# A nanobody against ribosomal protein uS10

The nanobody covered a surface of eukaryotic small ribosomal subunit protein uS10 where a helix ran beside a β-strand, with a loop connecting them. Hydrophobic side chains lay there among charged and polar ones.

Target sequence: MSDFQKEKVEEQEQQQQQIIKIRITLTSTKVKQLENVSSNIVKNAEQHNLVKKGPVRLPTKVLKISTRKTPNGEGSKTWETYEMRIHKRYIDLEAPVQIVKRITQITIEPGVDVEVVVASN

Starting nanobody: QVQLQESGGGLVQPGGSLRLSCAASGGTFEILAESWVRQAPGEGREWVSSIRSIDGRTFYADSVKGRFTIARDNVKNTLYLLMDSLKSDDTAVYYCAKRLMNPSIRIRWHWGQGTQVTVSS

Here is the predicted structure of the unmutated complex.
């Protein structure tokens, strides 16, 4: 195998970046921070001219935790209710892995959970 | 499965110093970001500091700027939080969090079990 043929093969491999389909799922109890993170991801996708779909809002999960103030169960129906709203969005992107890693690394919002999975197809 | 273990917590007087450590074990992964998050009794989790793997940039909450330093030892593959000029308000359980990518290109935060820091006057 000549050095010219080896160099040509290596050049073709370096120029080829595999595009993967991914879903970025954003979860937070803080809707404003969620929208800020979502907007930043969209801006990065547009700067790289990526194929994108979303953001798509998913149903908000409401967690209600009720406890009784009196342990014996007698008397009035006295309850304390704690409510937490969990907001969720997803963004589908088609991108090389290196761009996916960059997008997730620049999004450091501890109040917003950012998860990436490879989408089928 | 990836496991994160914090260490280095303890009881310290106001004005004192501590160094927290966090080691990752198990599984195959690439570290994309690392953070410290704390939780005081009866309170929600508060982001403290982050370090981003792509460029090594560090970020701090206003409450700890100038007193805390996040650092990484690439040889030992260990995350540190150097805490100086500790105050009673710094009393909390400190959690290590790492955003990891596995070989299947799944990216999510992984959390440790936490280490107690108590600053008493």
């Amino acid at each position: 195998m000549s050095d010219f043929q080896k160099e040509k093969v290596e050049e073709q491999e370096q120029q080829q970046q595999q595009i993967i389909k991914i879903r970025i799922t954003l979860t937070s109890t803080k809707v404003k921070q969620l929208e800020n993170v979502s907007s930043n991801i969209v801006k990065n996708a547009e700067q790289h001219n990526l194929v994108k779909k979303g953001p798509v809002r998913l149903p908000t999960k409401v967690l209600k935790i009720s406890t009784r103030k009196t342990p014996n169960g007698e008397g009035s129906k006295t309850w304390e209710t704690y409510e937490m709203r969990i907001h969720k969005r997803y963004i589908d992107l088609e991108a090389p892995v290196q761009i996916v890693k960059r997008i997730t690394q620049i999004t450091i919002e501890p109040g917003v959970d950012v998860e990436v999975v490879v989408a089928s197809n | 499965q990836v496991q994160l273990q914090e260490s280095g917590g303890g009881l310290v007087q106001p004005g004192g110093s501590l160094r927290l450590s966090c080691a990752a074990s198990g599984g195959t992964f690439e570290i994309l970001a690392e953070s410290w998050v704390r939780q005081a009794p009866g309170e929600g989790r508060e982001w403290v500091s982050s370090i981003r793997s792509i460029d090594g940039r560090t970020f701090y909450a206003d409450s700890v700027k100038g007193r805390f330093t996040i650092a990484r030892d690439n040889v030992k593959n260990t995350l540190y939080l150097l805490m100086d000029s500790l105050k009673s308000d710094d009393t909390a359980v400190y959690y290590c969090a790492k955003r990891l990518m596995n070989p299947s290109i799944r990216i999510r935060w992984h959390w440790g079990q936490g280490t107690q820091v108590t600053v008493s006057s």

All structures and binding outcomes here were predicted by computation rather than measured. Numbering is sequential along each chain and follows no antibody scheme. Each mutant was compared with its parent, the best design up to that point.

## CDR3 along the target strand

R106F/I107F changed neighbouring CDR3 residues. Arg106 had formed a salt bridge with target Glu115 and touched Val117, while binder Ile107 had rested on target Thr104 and Val116, pairing backbones with the latter. The predicted effect was strongly negative. No reliable binding arrangement emerged, perhaps because phenylalanine removed the charge at one position and crowded the strand at the other.

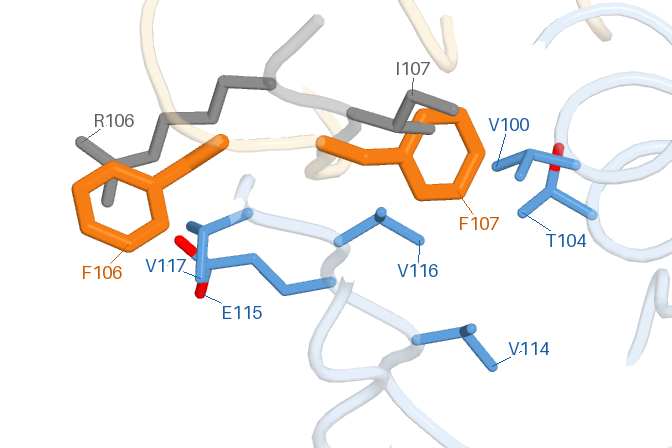
R106F/I107F overlaid on the parent's pose near target Thr104, Glu115 and Val116, with old side chains gray, new ones orange and target residues blue. Each close-up shows one of several predicted models, with close polar atoms joined by dashes; only those that persist from model to model count as bonds in the text.

In L32Y/R108T, CDR1's Leu32 had lain against target Lys101 and Gln105, and CDR3's Arg108 against target Glu115. This pair had a large negative predicted effect, leaving the nanobody's placement uncertain. Tyrosine may have been too bulky beside the helix, or threonine too short to reach the glutamate.

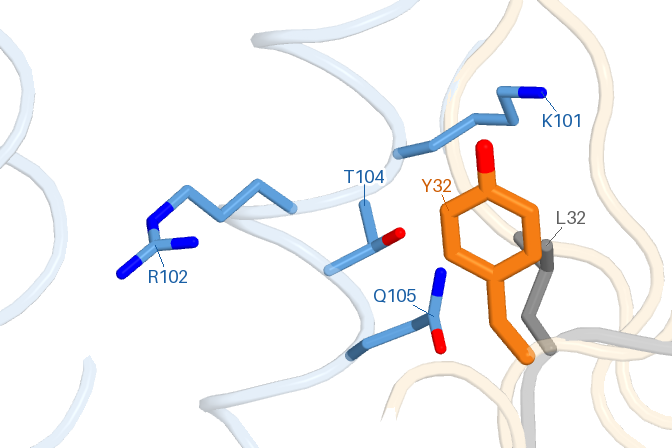
L32Y on the parent's pose, beside target Lys101 and Gln105.

## The CDRs over the target helix

R52Y/M101N replaced CDR2's Arg52, which had touched target Gln105, Ile106 and Ile108, and CDR3's Met101, which had covered target Val97 and Lys101. The predicted effect was sharply negative, and no convincing complex formed. Short, polar asparagine was plausibly a poor cover for valine, although the tyrosine could also have been responsible.

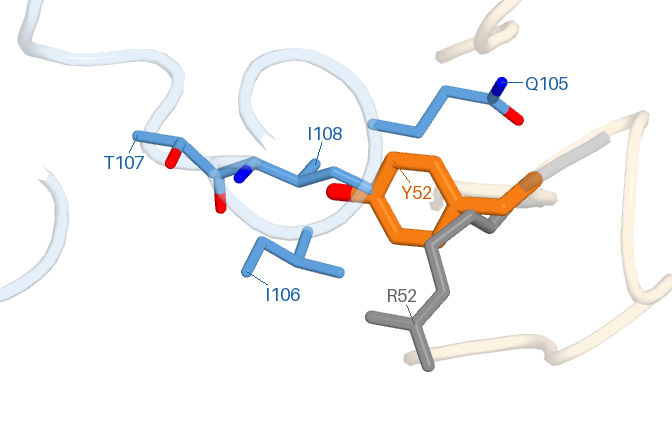
R52Y on the parent's pose, near target Gln105, Ile106 and Ile108.

Next came I54N/S104T. Ile54 in CDR2 had contacted target Arg102 and Gln105, with a backbone hydrogen bond to the glutamine; Ser104 in CDR3 had only grazed target Val118. The prediction was strongly negative. With no dependable pose, the cause remained unclear, though lost nonpolar contact and threonine's added branch were both candidates.

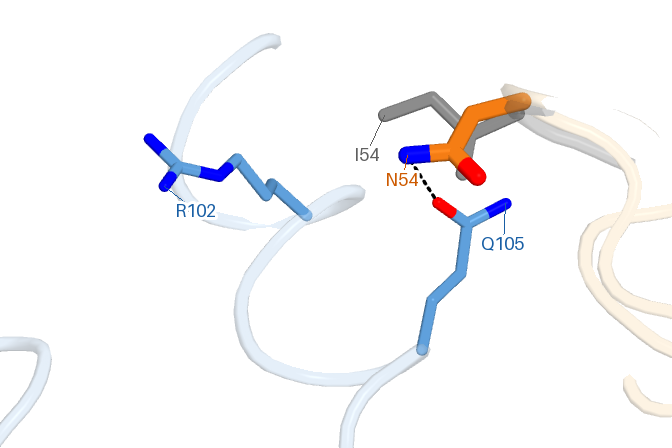
I54N beside target Arg102 and Gln105.

A33S/S53L altered two small residues: CDR1's Ala33 had brushed target Ile108, and CDR2's Ser53 had brushed target Gln105. A large negative predicted effect followed, without a settled pose. Those faint contacts explained little, but there may have been scant room for larger side chains.

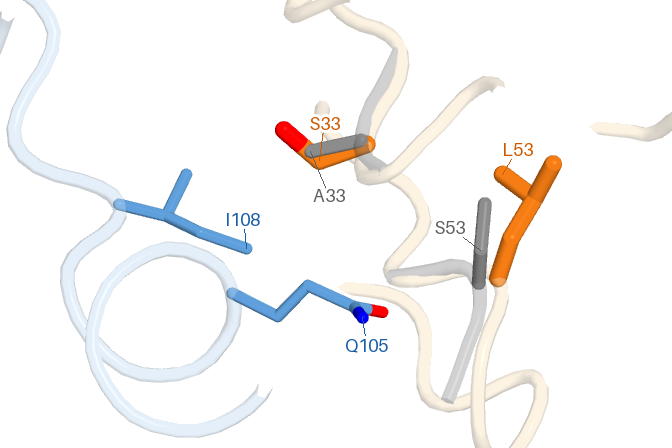
A33S/S53L on the parent's pose, with target Gln105 and Ile108.

I54L/N102D changed binder Ile54, against target Arg102 and Gln105, and CDR3's Asn102, which had no lasting target contact. The predicted effect was positive, and this mutant became the parent. Leu54 kept the same contacts, Asp102 gained none, and binder Arg99 lost its hydrogen bond to the backbone of target Thr107. The contacts did not explain the improvement.

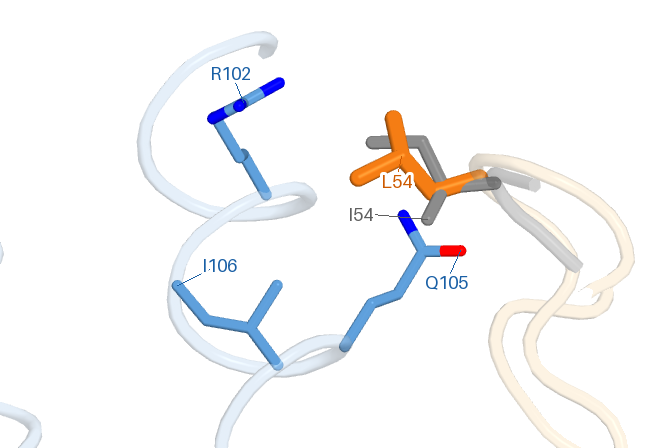
I54L beside target Arg102, Gln105 and Ile106.

L54F/M101L exchanged binder Leu54, on target Arg102 and Gln105, and binder Met101, on target Val97 and Lys101. Here the predicted effect was heavily negative, with no trustworthy placement. Both positions stayed hydrophobic, which suggested a problem of shape, from either the rigid ring or the branch replacing flexible methionine.

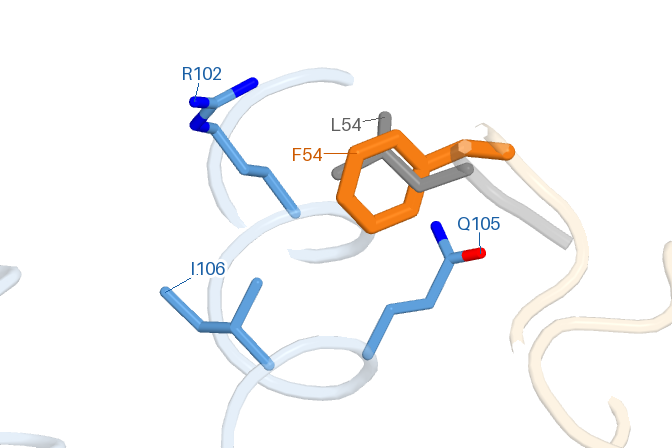
L54F on the parent's pose, near target Arg102, Gln105 and Ile106.

In E30D/S50N, CDR1's Glu30 had made a salt bridge with target Lys101, and CDR2's Ser50 had scarcely reached target Ile108. The predicted effect proved strongly negative, and the complex became uncertain. Aspartate retained the charge but may have lacked the reach, or asparagine may have crowded its neighbours.

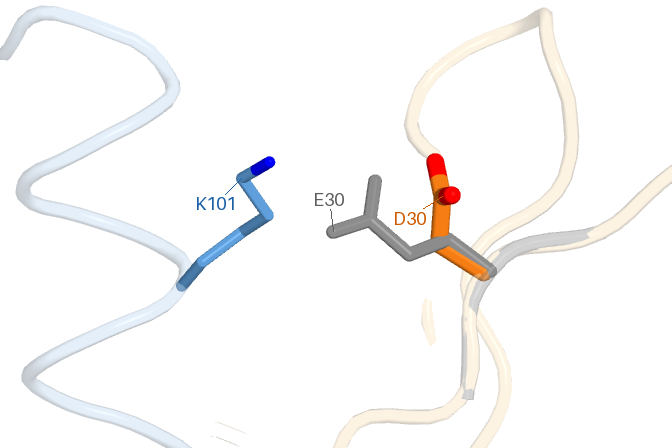
E30D on the parent's pose, with target Lys101.

L32R/R52M replaced binder Leu32, against target Lys101 and Gln105, and binder Arg52, against target Gln105 and Ile106. Its predicted effect was very negative, and no credible pose remained. An arginine at position 32 could have been repelled by target Lys101 and Arg102.

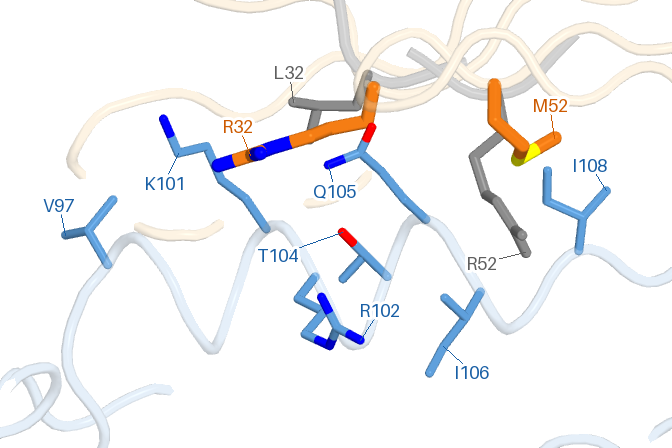
L32R/R52M on the parent's pose, near target Lys101, Arg102, Gln105 and Ile106.

L54D/R99L changed binder Leu54, on target Arg102 and Gln105, and CDR3's Arg99, which had hydrogen-bonded to the backbone of target Thr104. The predicted effect was strongly positive, and both substitutions joined N102D in the new parent. Asp54 touched target Gln105, and Leu99 lay against target Thr104. Elsewhere, binder Ser53 and the backbone of binder Leu32 gained hydrogen bonds to Gln105, while binder Trp109 met target Ile108.

Leucine may have let the loops settle closer than arginine had. Both substitutions also made the binder more negative beside a positively charged helix, although Asp54 formed no salt bridge. Neither could be credited alone.

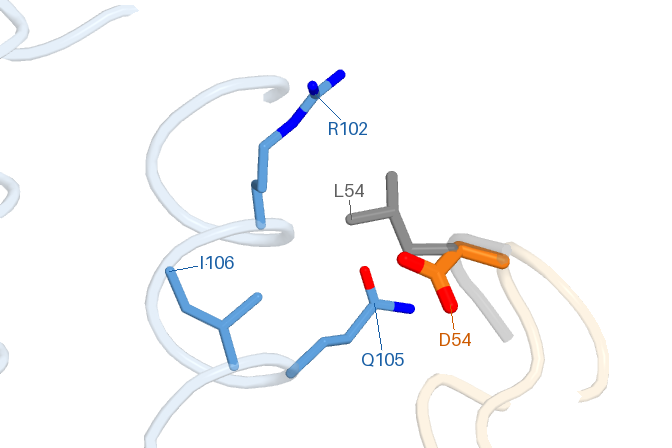
L54D beside target Arg102, Gln105 and Ile106.

## CDR3 between helix and strand

L99K/I107L altered two binder residues that had shared target Thr104; Ile107 had also contacted target Val116 and bonded to its backbone. The predicted effect was strongly negative, with no reliable pose. Lysine may have buried a charge, while leucine's different branching may have disturbed the strand pairing.

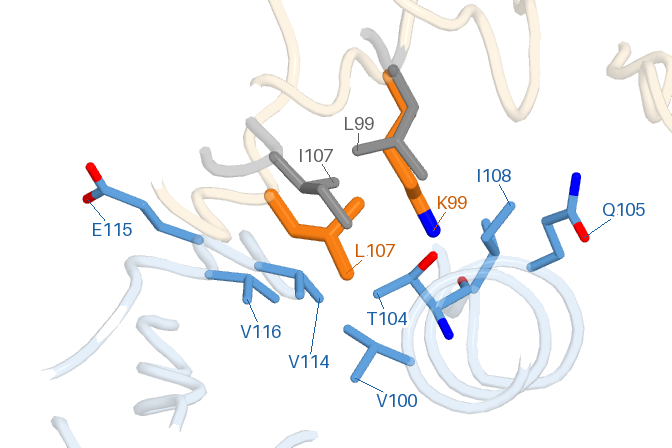
L99K/I107L on the parent's pose, near target Thr104, Gln105 and Val116.

I107L/R108I combined that same substitution over target Thr104 and Val116 with replacement of binder Arg108, which had leaned on target Glu115. Again the predicted effect was large and negative, and the placement unresolved. The shared I107L suggested a need for isoleucine's shape, but it was never tested alone.

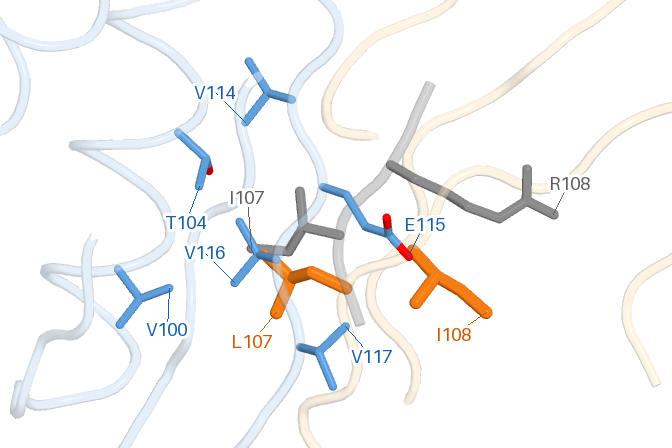
I107L/R108I beside target Thr104, Glu115 and Val116.

In R108K/W109Y, binder Arg108 had touched target Glu115, and binder Trp109 target Ile108. The predicted effect was negative. Lys108 preserved its contact, whereas Tyr109 only skimmed target Ile108 and Val114, so the smaller ring probably covered this hydrophobic patch less well.

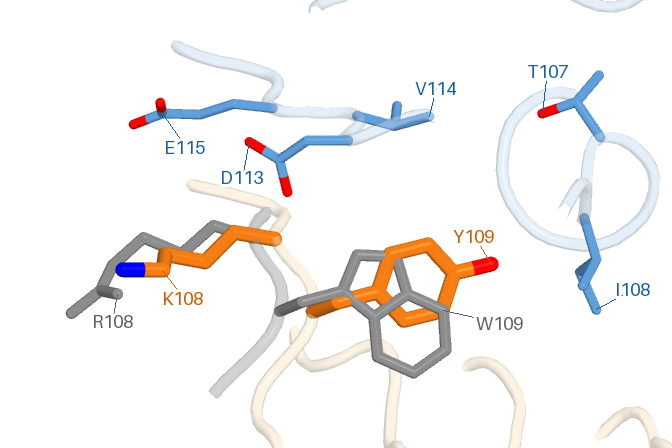
R108K/W109Y near target Ile108, Val114 and Glu115.

## The helix and strand flanks

L32W/M101V changed two binder residues on target Lys101; Leu32 had also engaged target Gln105, and Met101 target Val97. A strongly negative predicted effect resulted, and the pose shifted. Trp32 touched target Val100 and Lys101 and kept its backbone bond to Gln105, but Val101 held no steady contact.

Binder Glu30 lost its salt bridge, binder Arg45 replaced Trp47 against target Pro110, and binder Ala33 met target Gln105. Binder Arg52 approached the like charge of target Arg102. Enlarging one side chain while shortening the other may have tilted the nanobody.

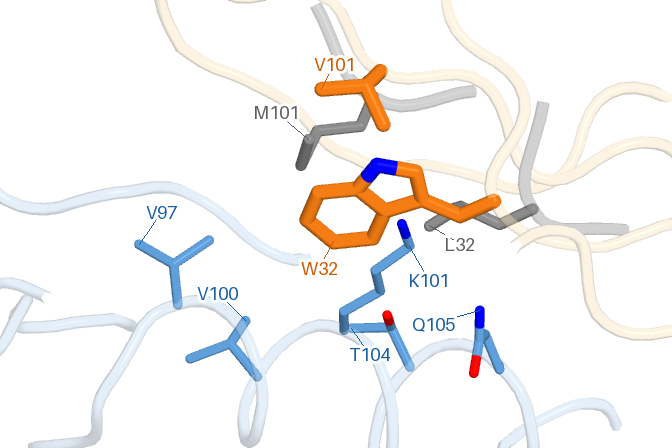
L32W/M101V beside target Val97, Val100, Lys101 and Gln105.

R106N/W109L replaced binder Arg106, on target Glu115 and Val117, and binder Trp109, on target Ile108. The predicted effect was strongly negative. Asn106 hydrogen-bonded to the backbone of target Val118, Leu109 paired backbones with target Val114, and both Leu109 and binder Ala33 touched target Ile108. However, the Glu115 salt bridge vanished, and binder Glu30, Leu32 and Ile107 lost packing against target Lys101, Gln105 and Thr104, respectively. The added strand bonds apparently could not offset these losses.

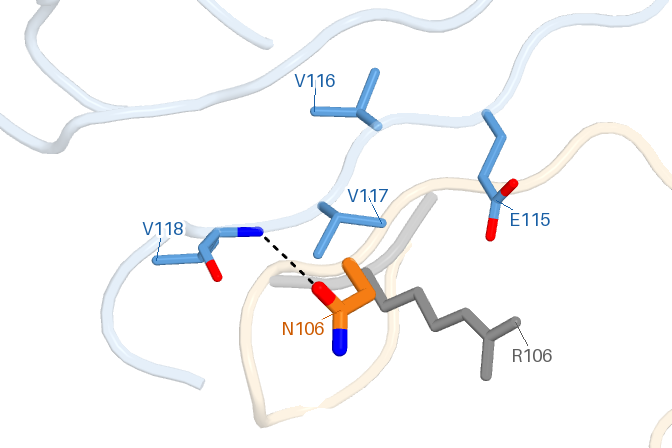
R106N beside target Glu115, Val117 and Val118.

## What the uS10 surface favored

The best design carried I54D/R99L/N102D relative to the start, with a strongly positive predicted effect overall and a confidently modelled interface.

Final nanobody: QVQLQESGGGLVQPGGSLRLSCAASGGTFEILAESWVRQAPGEGREWVSSIRSDDGRTFYADSVKGRFTIARDNVKNTLYLLMDSLKSDDTAVYYCAKLLMDPSIRIRWHWGQGTQVTVSS

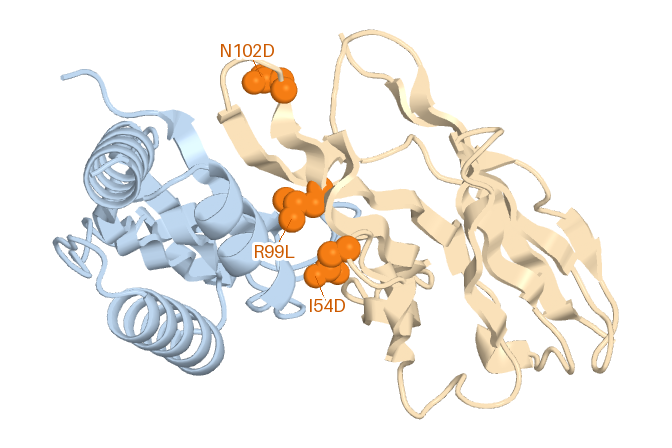
The whole final complex, with the target pale blue, the binder pale orange and side chains differing from the start as orange spheres.

The predictions favored a binder that held helix and strand together. On the helix, that meant glutamate at binder position 30 for target Lys101, flexible methionine at 101 for target Val97, and leucine at 99 for target Thr104. Binder Leu32, Ser53 and Asp54 surrounded target Gln105, so position 54 did not need to be hydrophobic.

Along the strand, they favored hydrophobic binder Ile105 and Ile107 against target Val118 and Val116, alternating with binder Arg106 and Arg108 beside target Glu115. The broad rings of binder Trp109 and Trp47 covered target Ile108 and Pro110 in the loop.

They disfavored positive charge at binder positions 32 and 99, aromatic bulk at 32 and 107, shorter side chains at 30 and 101, and loss of Arg106 or Trp109. Because substitutions always came in pairs, each single-position preference remained an inference.